# Substitutions in a minibinder against the lipoyl-binding domain of bovine dihydrolipoyllysine-residue acetyltransferase

The target was the lipoyl-binding domain of the dihydrolipoyllysine-residue acetyltransferase component of the pyruvate dehydrogenase complex from Bos taurus.

Target sequence: HQKVPLPSLSPTMQAGTIARWEKKEGEKINEGELIAEVETDKATVGFESVEECYMAKILVAEGTRDVPVGAIICITV

Starting sequence of the 81-residue minibinder: DARRRFFRRQRDYLPGLEDGEPRRVFKRKLLAAERELSLDEFRAALVDYFAATGGEDSESQRIAYSMYQWANSLEYRLRKQ

Backbone model:
Amino acid sequence: HQKVPLPSLSPTMQAGTIARWEKKEGEKINEGELIAEVETDKATVGFESVEECYMAKILVAEGTRDVPVGAIICITV
Amino acid sequence: DARRRFFRRQRDYLPGLEDGEPRRVFKRKLLAAERELSLDEFRAALVDYFAATGGEDSESQRIAYSMYQWANSLEYRLRKQ
Repeated sequence: HQKVPLPSLSPTMQAGTIARWEKKEGEKINEGELIAEVETDKATVGFESVEECYMAKILVAEGTRDVPVGAIICITV
Repeated sequence: DARRRFFRRQRDYLPGLEDGEPRRVFKRKLLAAERELSLDEFRAALVDYFAATGGEDSESQRIAYSMYQWANSLEYRLRKQ
């Protein structure tokens, strides 16, 4: 399985808010599909998967603010 | 390999960026980064692109953010392999 960090979504981003999860636990995620919408200091940006996988576990609740870049936010398989 | 596929993907999205000097400069830098398969150079090119375009909420900016996150996500995965 893979631990998925909140990536830097823009050069100035240090933290973000998980505004909305677009995938549920158990759901298939295709390459390029939106996993979550993340609010940053610049905009709300879509976090997209770079590979085909399945959502195994969501670790950070929807609406959680100030999630630092690099924090593990979900587990995929 | 994964780095070559990554750069091909980014080249495929270039036409979605608004035509103009920022795109032309970015394309030049993207191709240079691709020759070295360098994610660092690619991210630096994007930083320059963001500075040149001023950060307006636009389709070009959304595409550029997508490119930036892909570079970071791919680098993370490669370091774990």

All structures and effects described here were derived from computational prediction, and none was confirmed by experiment.

(1) Phenylalanine in place of Tyr68, in helix 4 of the binder, was predicted to be tolerated, with no clear change from the starting design. Either ring lay against the target loop formed by Ser8, Leu9, Ser10 and Pro11, suggesting that the hydroxyl contributed little. The starting design remained the current lead.

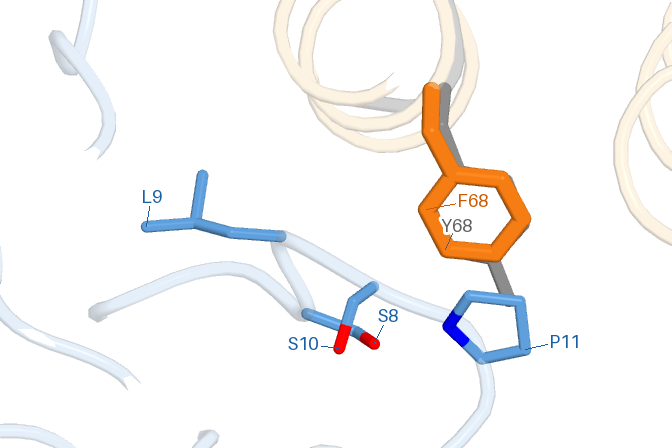
Phenylalanine (orange) in place of Tyr68 (gray), with target Ser8, Leu9, Ser10 and Pro11 (blue). These views use one predicted model apiece and draw its polar contacts as dashes; a bond that most other predictions lack is treated as absent in the text.

(2) Serine in place of Gln69, with methionine in place of Arg77, was computed to be unfavorable. In the current lead, Gln69 touched target Leu9, while Arg77, farther along helix 4, met target Val50 and formed a salt bridge with Glu51. Methionine could not supply that charge, but the variant had no reliable placement on the target, and neither substitution could be blamed individually.

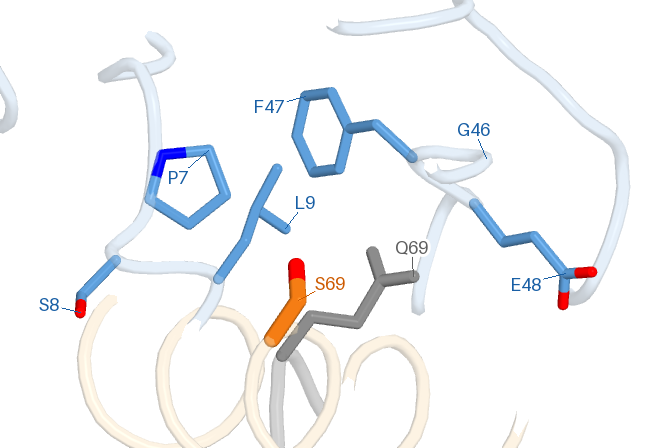
Serine in place of Gln69, with target Pro7 to Leu9 and Gly46 to Glu48.

(3) Tryptophan in place of Gln69 was predicted to be damaging. The large indole may have lacked room where glutamine had met target Leu9, although the modelled complex was too uncertain to show this.

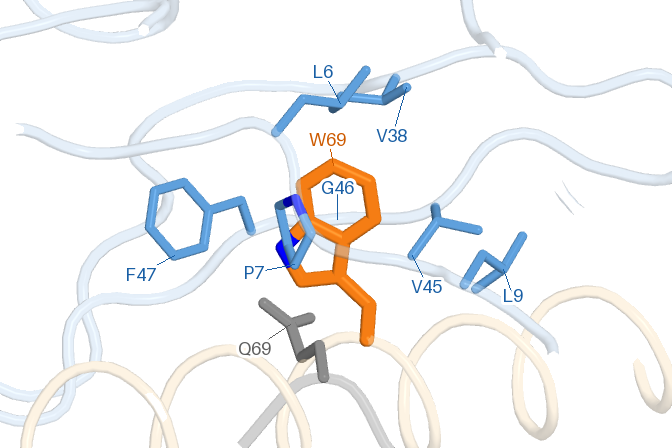
Tryptophan in place of Gln69, with target residues including Pro7, Leu9, Val45 and Phe47.

(4) A trial of lysine in place of Ser66 and methionine in place of Trp70 gave an unfavorable prediction. Both original helix 4 residues had hydrogen-bonded to target Glu48, and the tryptophan also covered target Glu31, Gly32 and Val50. The new contacts could not be assigned with confidence, leaving the cause unresolved.

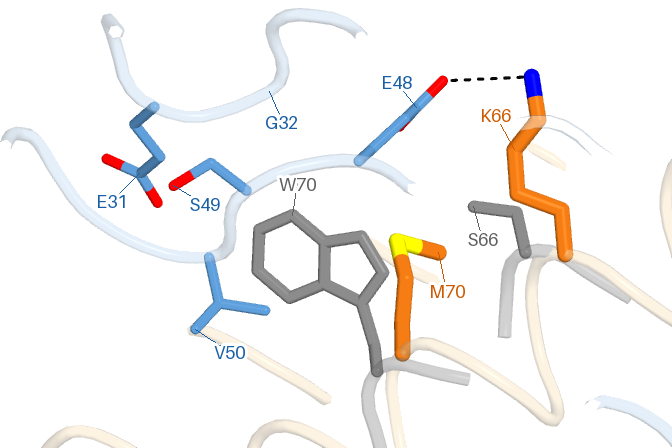
Lysine in place of Ser66 and methionine in place of Trp70, with target Glu31, Gly32 and Glu48 to Val50.

(5) Alanine in place of Asn72, together with glutamate in place of Tyr76, was predicted to be severely damaging. From helix 4, Asn72 had hydrogen-bonded to the backbone of target Ser8, and Tyr76 had rested on target Pro5. No dependable complex emerged. Losing the amide, the ring against proline, or both might account for the decline.

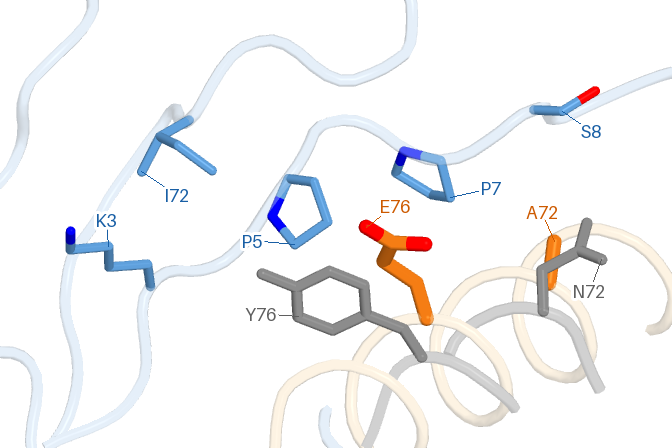
Alanine in place of Asn72 and glutamate in place of Tyr76, with target residues including Lys3, Pro5 and Ser8.

(6) Near the end of helix 4, tryptophan in place of Lys80 was computed to be unfavorable. The lysine had only grazed target Gln2 and Lys3, and the variant's placement was uncertain, so the contacts offered no explanation.

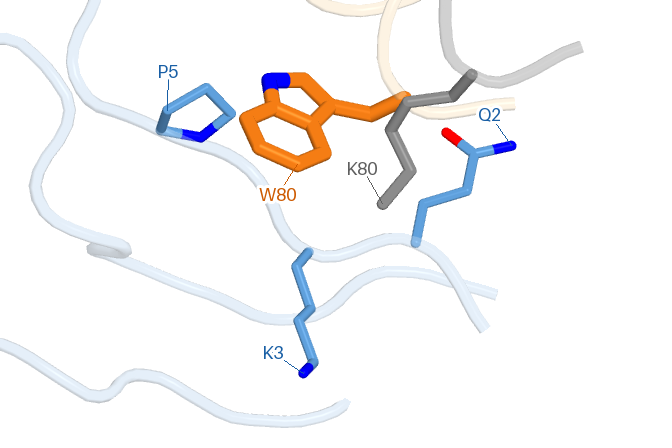
Tryptophan in place of Lys80, with target Gln2, Lys3 and Pro5.

(7) Isoleucine in place of Tyr68 and leucine in place of Gln69 were together computed to be strongly unfavorable. The original pair had lain against the target's Ser8 to Pro11 loop, whereas the variant could not be positioned reliably. A branched aliphatic residue at 68 may cover that loop less well than a ring, but its effect was not separated from that of the leucine.

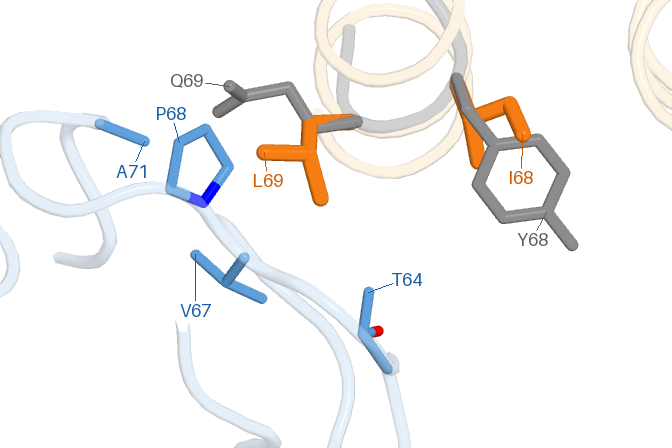
Isoleucine in place of Tyr68 and leucine in place of Gln69, with the old binder superimposed on the new pose and target Thr64, Val67, Pro68 and Ala71 drawn.

(8) The combination of glutamate in place of Val47, in helix 3, and tryptophan in place of Ser73, in helix 4, was predicted to be damaging. The original residues had touched target Pro11 and Val50, respectively. A charge beside nonpolar proline or excess bulk beside valine could have been responsible, though no trustworthy arrangement was available to judge between them.

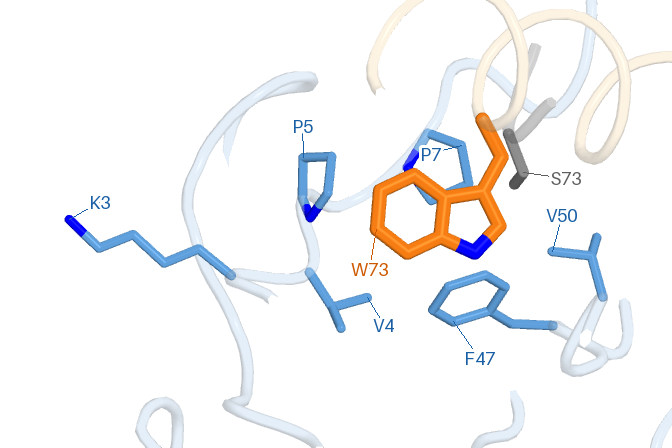
Tryptophan in place of Ser73, with target residues including Pro5, Pro7, Phe47 and Val50.

(9) Lysine in place of Tyr13, in helix 1, with alanine in place of Trp70, was predicted to be advantageous, and this variant became the current lead. Tyr13 had made no consistent contact, whereas Lys13 formed a salt bridge with target Glu48. Ala70 gave up the tryptophan's packing and hydrogen bond, only brushing target Glu48 and Val50. Meanwhile, binder Arg9 moved its salt bridge from target Glu48 to Glu31, and binder Ser66 gained a hydrogen bond to the backbone of target Gly46. Removing the indole may have let each acidic residue pair with its own basic partner, but neither substitution was tested alone.

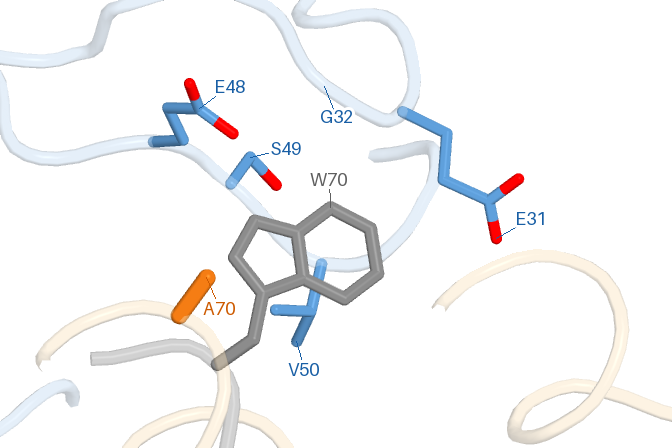
Alanine in place of Trp70, with target Glu31, Gly32 and Glu48 to Val50.

(10) For histidine in place of Gln69, the predicted effect was severely damaging. In the current lead, the glutamine sat against target Leu9 and Phe47. The histidine's contacts were uncertain, but a rigid ring may have fitted this space poorly, as suggested for tryptophan.

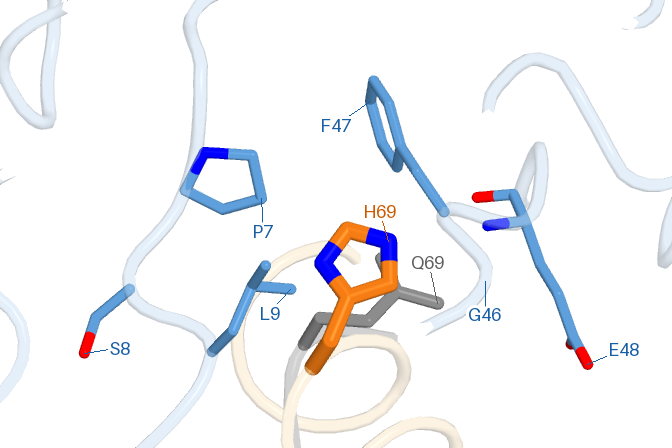
Histidine in place of Gln69, with target Pro7 to Leu9 and Gly46 to Glu48.

(11) Histidine in place of Arg77 was computed to be unfavorable. Arginine had provided a hydrogen bond to target Gln2 and a salt bridge with Glu51, whereas histidine simply lay against target Val50 and Glu51. Binder Tyr68 and Ser73 also lost their packing against target Ser8 and Val50, respectively. These losses apparently outweighed the gains, which included hydrogen bonds from binder Gln69 to the target backbone at Gly46 and Glu48.

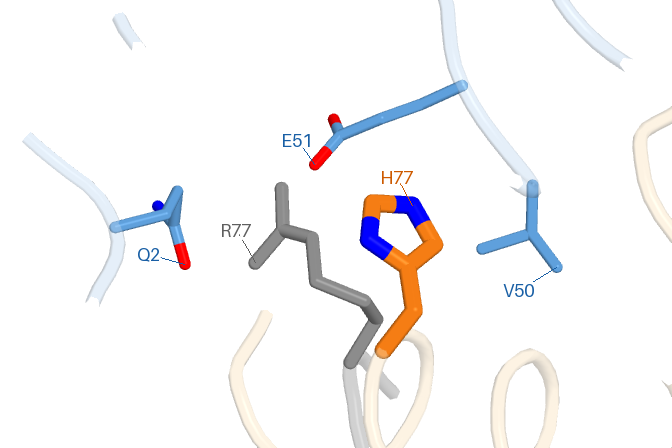
Histidine in place of Arg77, with target Gln2, Val50 and Glu51.

(12) Tyrosine in place of Arg9 and methionine in place of Tyr65 were predicted to be tolerated as a pair, without displacing the current lead. In helix 1, Tyr9 lost the salt bridge with target Glu31 but lay against that residue and Gly32. In helix 4, Met65 kept the contact with target Val45 and exchanged Ser10 for Leu9. Both positions may be permissive, or the two effects may have cancelled.

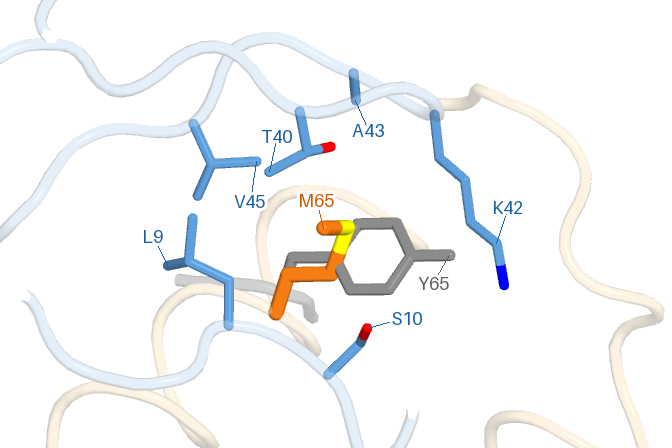
Methionine in place of Tyr65, with target residues including Leu9, Ser10, Lys42 and Val45.

(13) Asparagine in place of Lys80 was computed to be favorable and was carried forward. The lysine had no persistent target contact in the current lead, and asparagine only just reached target Gln2. So marginal a contact did not explain the improvement.

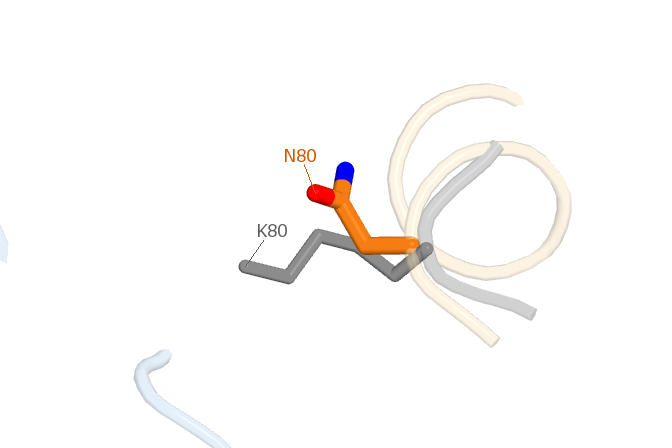
Asparagine in place of Lys80, with no target residue near enough to be drawn.

(14) Serine in place of Gln69 was predicted to be highly advantageous and entered the current lead. Serine retained the contact with target Leu9 while giving up that with Phe47, so the benefit may have come from relief of crowding. The same substitution had been part of the unfavorable pair in trial 2, where the accompanying methionine or the earlier background, which still held Trp70, may have masked its value.

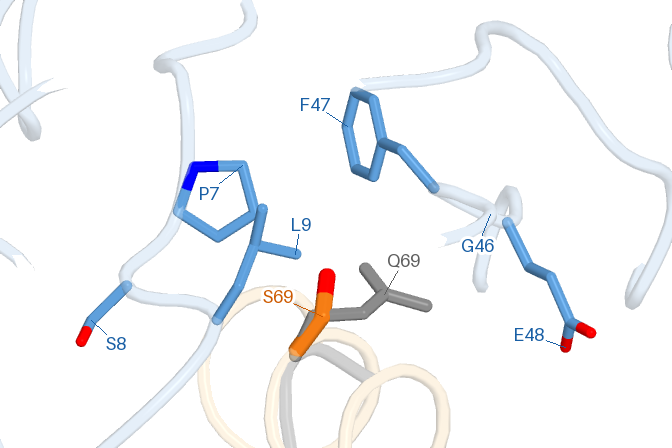
Serine in place of Gln69, with target Pro7 to Leu9 and Gly46 to Glu48.

(15) Glycine in place of Ser69, combined with threonine in place of Ser73, was computed to be favorable, and both were retained. Gly69 only skimmed target Pro7, Ser8 and Leu9, while Thr73 settled against target Phe47 and Val50, which Ser73 had scarcely reached. Glycine may have allowed a closer approach, and threonine's extra methyl group may have suited the nonpolar patch, but their separate contributions were unknown.

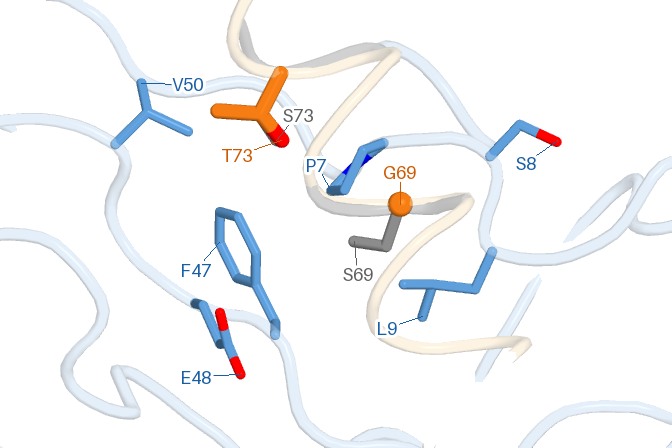
Glycine in place of Ser69 and threonine in place of Ser73, with target Pro7 to Leu9, Phe47, Glu48 and Val50.

(16) Leucine in place of Arg77 was predicted to be neutral and was not adopted. Leucine still touched target Glu51 but lost both the salt bridge and the hydrogen bond to target Gln2. Elsewhere, binder Tyr76 gained a hydrogen bond to the backbone of target Lys3, binder Tyr65 reached target Leu9, and binder Asp57 left target Ala43. The salt bridge thus appeared dispensable here, making its loss alone a doubtful explanation for trial 11.

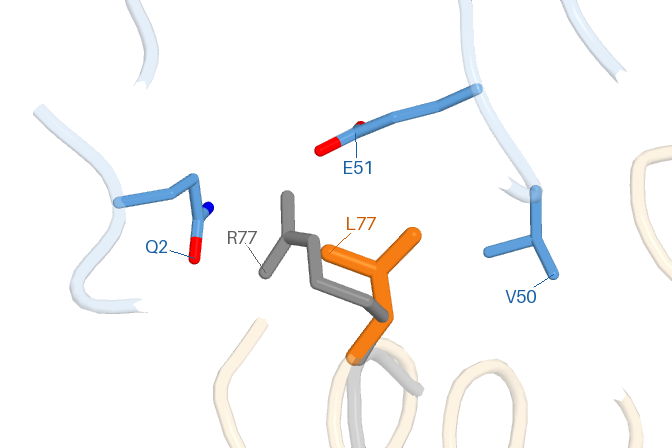
Leucine in place of Arg77, with target Gln2, Val50 and Glu51.

(17) Valine in place of Tyr68, with valine in place of Leu74, was computed to be strongly unfavorable. Val74, in helix 4, preserved the contact with target Val50, but Val68 reached only Leu9 and Ser10 of the target loop, losing Ser8 and Pro11. Among other shifts, binder Phe50 also parted from target Pro11. Reduced coverage of this loop was a plausible cause, consistent with trial 7, although neither trial isolated position 68.

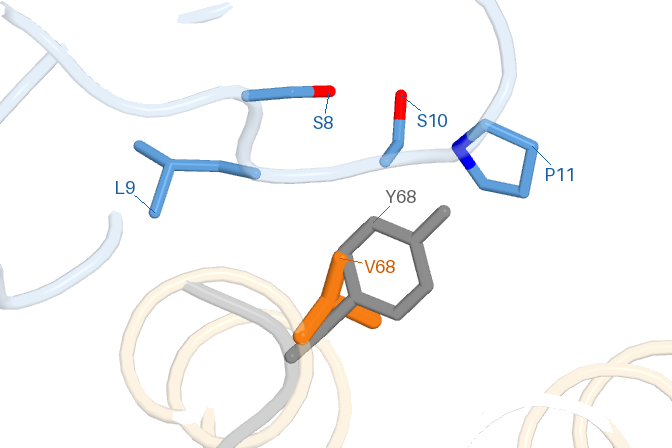
Valine in place of Tyr68, with target Ser8, Leu9, Ser10 and Pro11.

The best design overall was that of trial 15, which ranked far above the start and had a confidently predicted interface. It carried lysine in place of Tyr13, glycine in place of Gln69, alanine in place of Trp70, threonine in place of Ser73 and asparagine in place of Lys80.

Final sequence: DARRRFFRRQRDKLPGLEDGEPRRVFKRKLLAAERELSLDEFRAALVDYFAATGGEDSESQRIAYSMYGAANTLEYRLRNQ

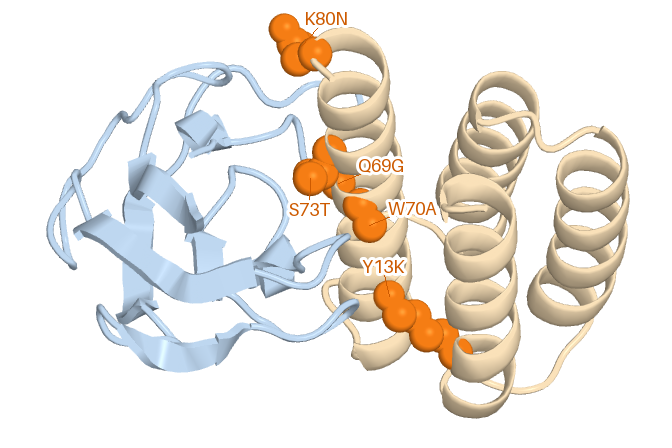
The whole final complex, with the target in pale blue, the binder in pale orange and the side chains that differ from the start as orange spheres.

Against this target, the predictions favored an interface carried mainly by helix 4. An aromatic ring at binder position 68, either tyrosine or phenylalanine, covered the target's Ser8 to Pro11 loop, assisted by binder Phe50. Binder Tyr65, Leu74 and Tyr76 met target Val45, Val50 and Pro5, respectively, while the short polar side chains of Ser66 and Asn72 hydrogen-bonded to the target backbone. Between these contacts, the preferred residues were small: serine at 69 or, better, glycine there paired with threonine at 73, and alanine at 70 paired with lysine at 13. Basic residues on helix 1 complemented the acidic surface, Arg5 and Arg9 pairing with target Glu31 and Lys13 with target Glu48. Position 77 accepted arginine or leucine, and position 80 favored asparagine.

The predictions argued against tryptophan or histidine at binder position 69, histidine at 77 and tryptophan at 80. On the weaker evidence of paired substitutions, they also discouraged branched aliphatic residues at 68, removal of both Asn72 and Tyr76, lysine at 66 with methionine at 70, and glutamate at 47 with tryptophan at 73.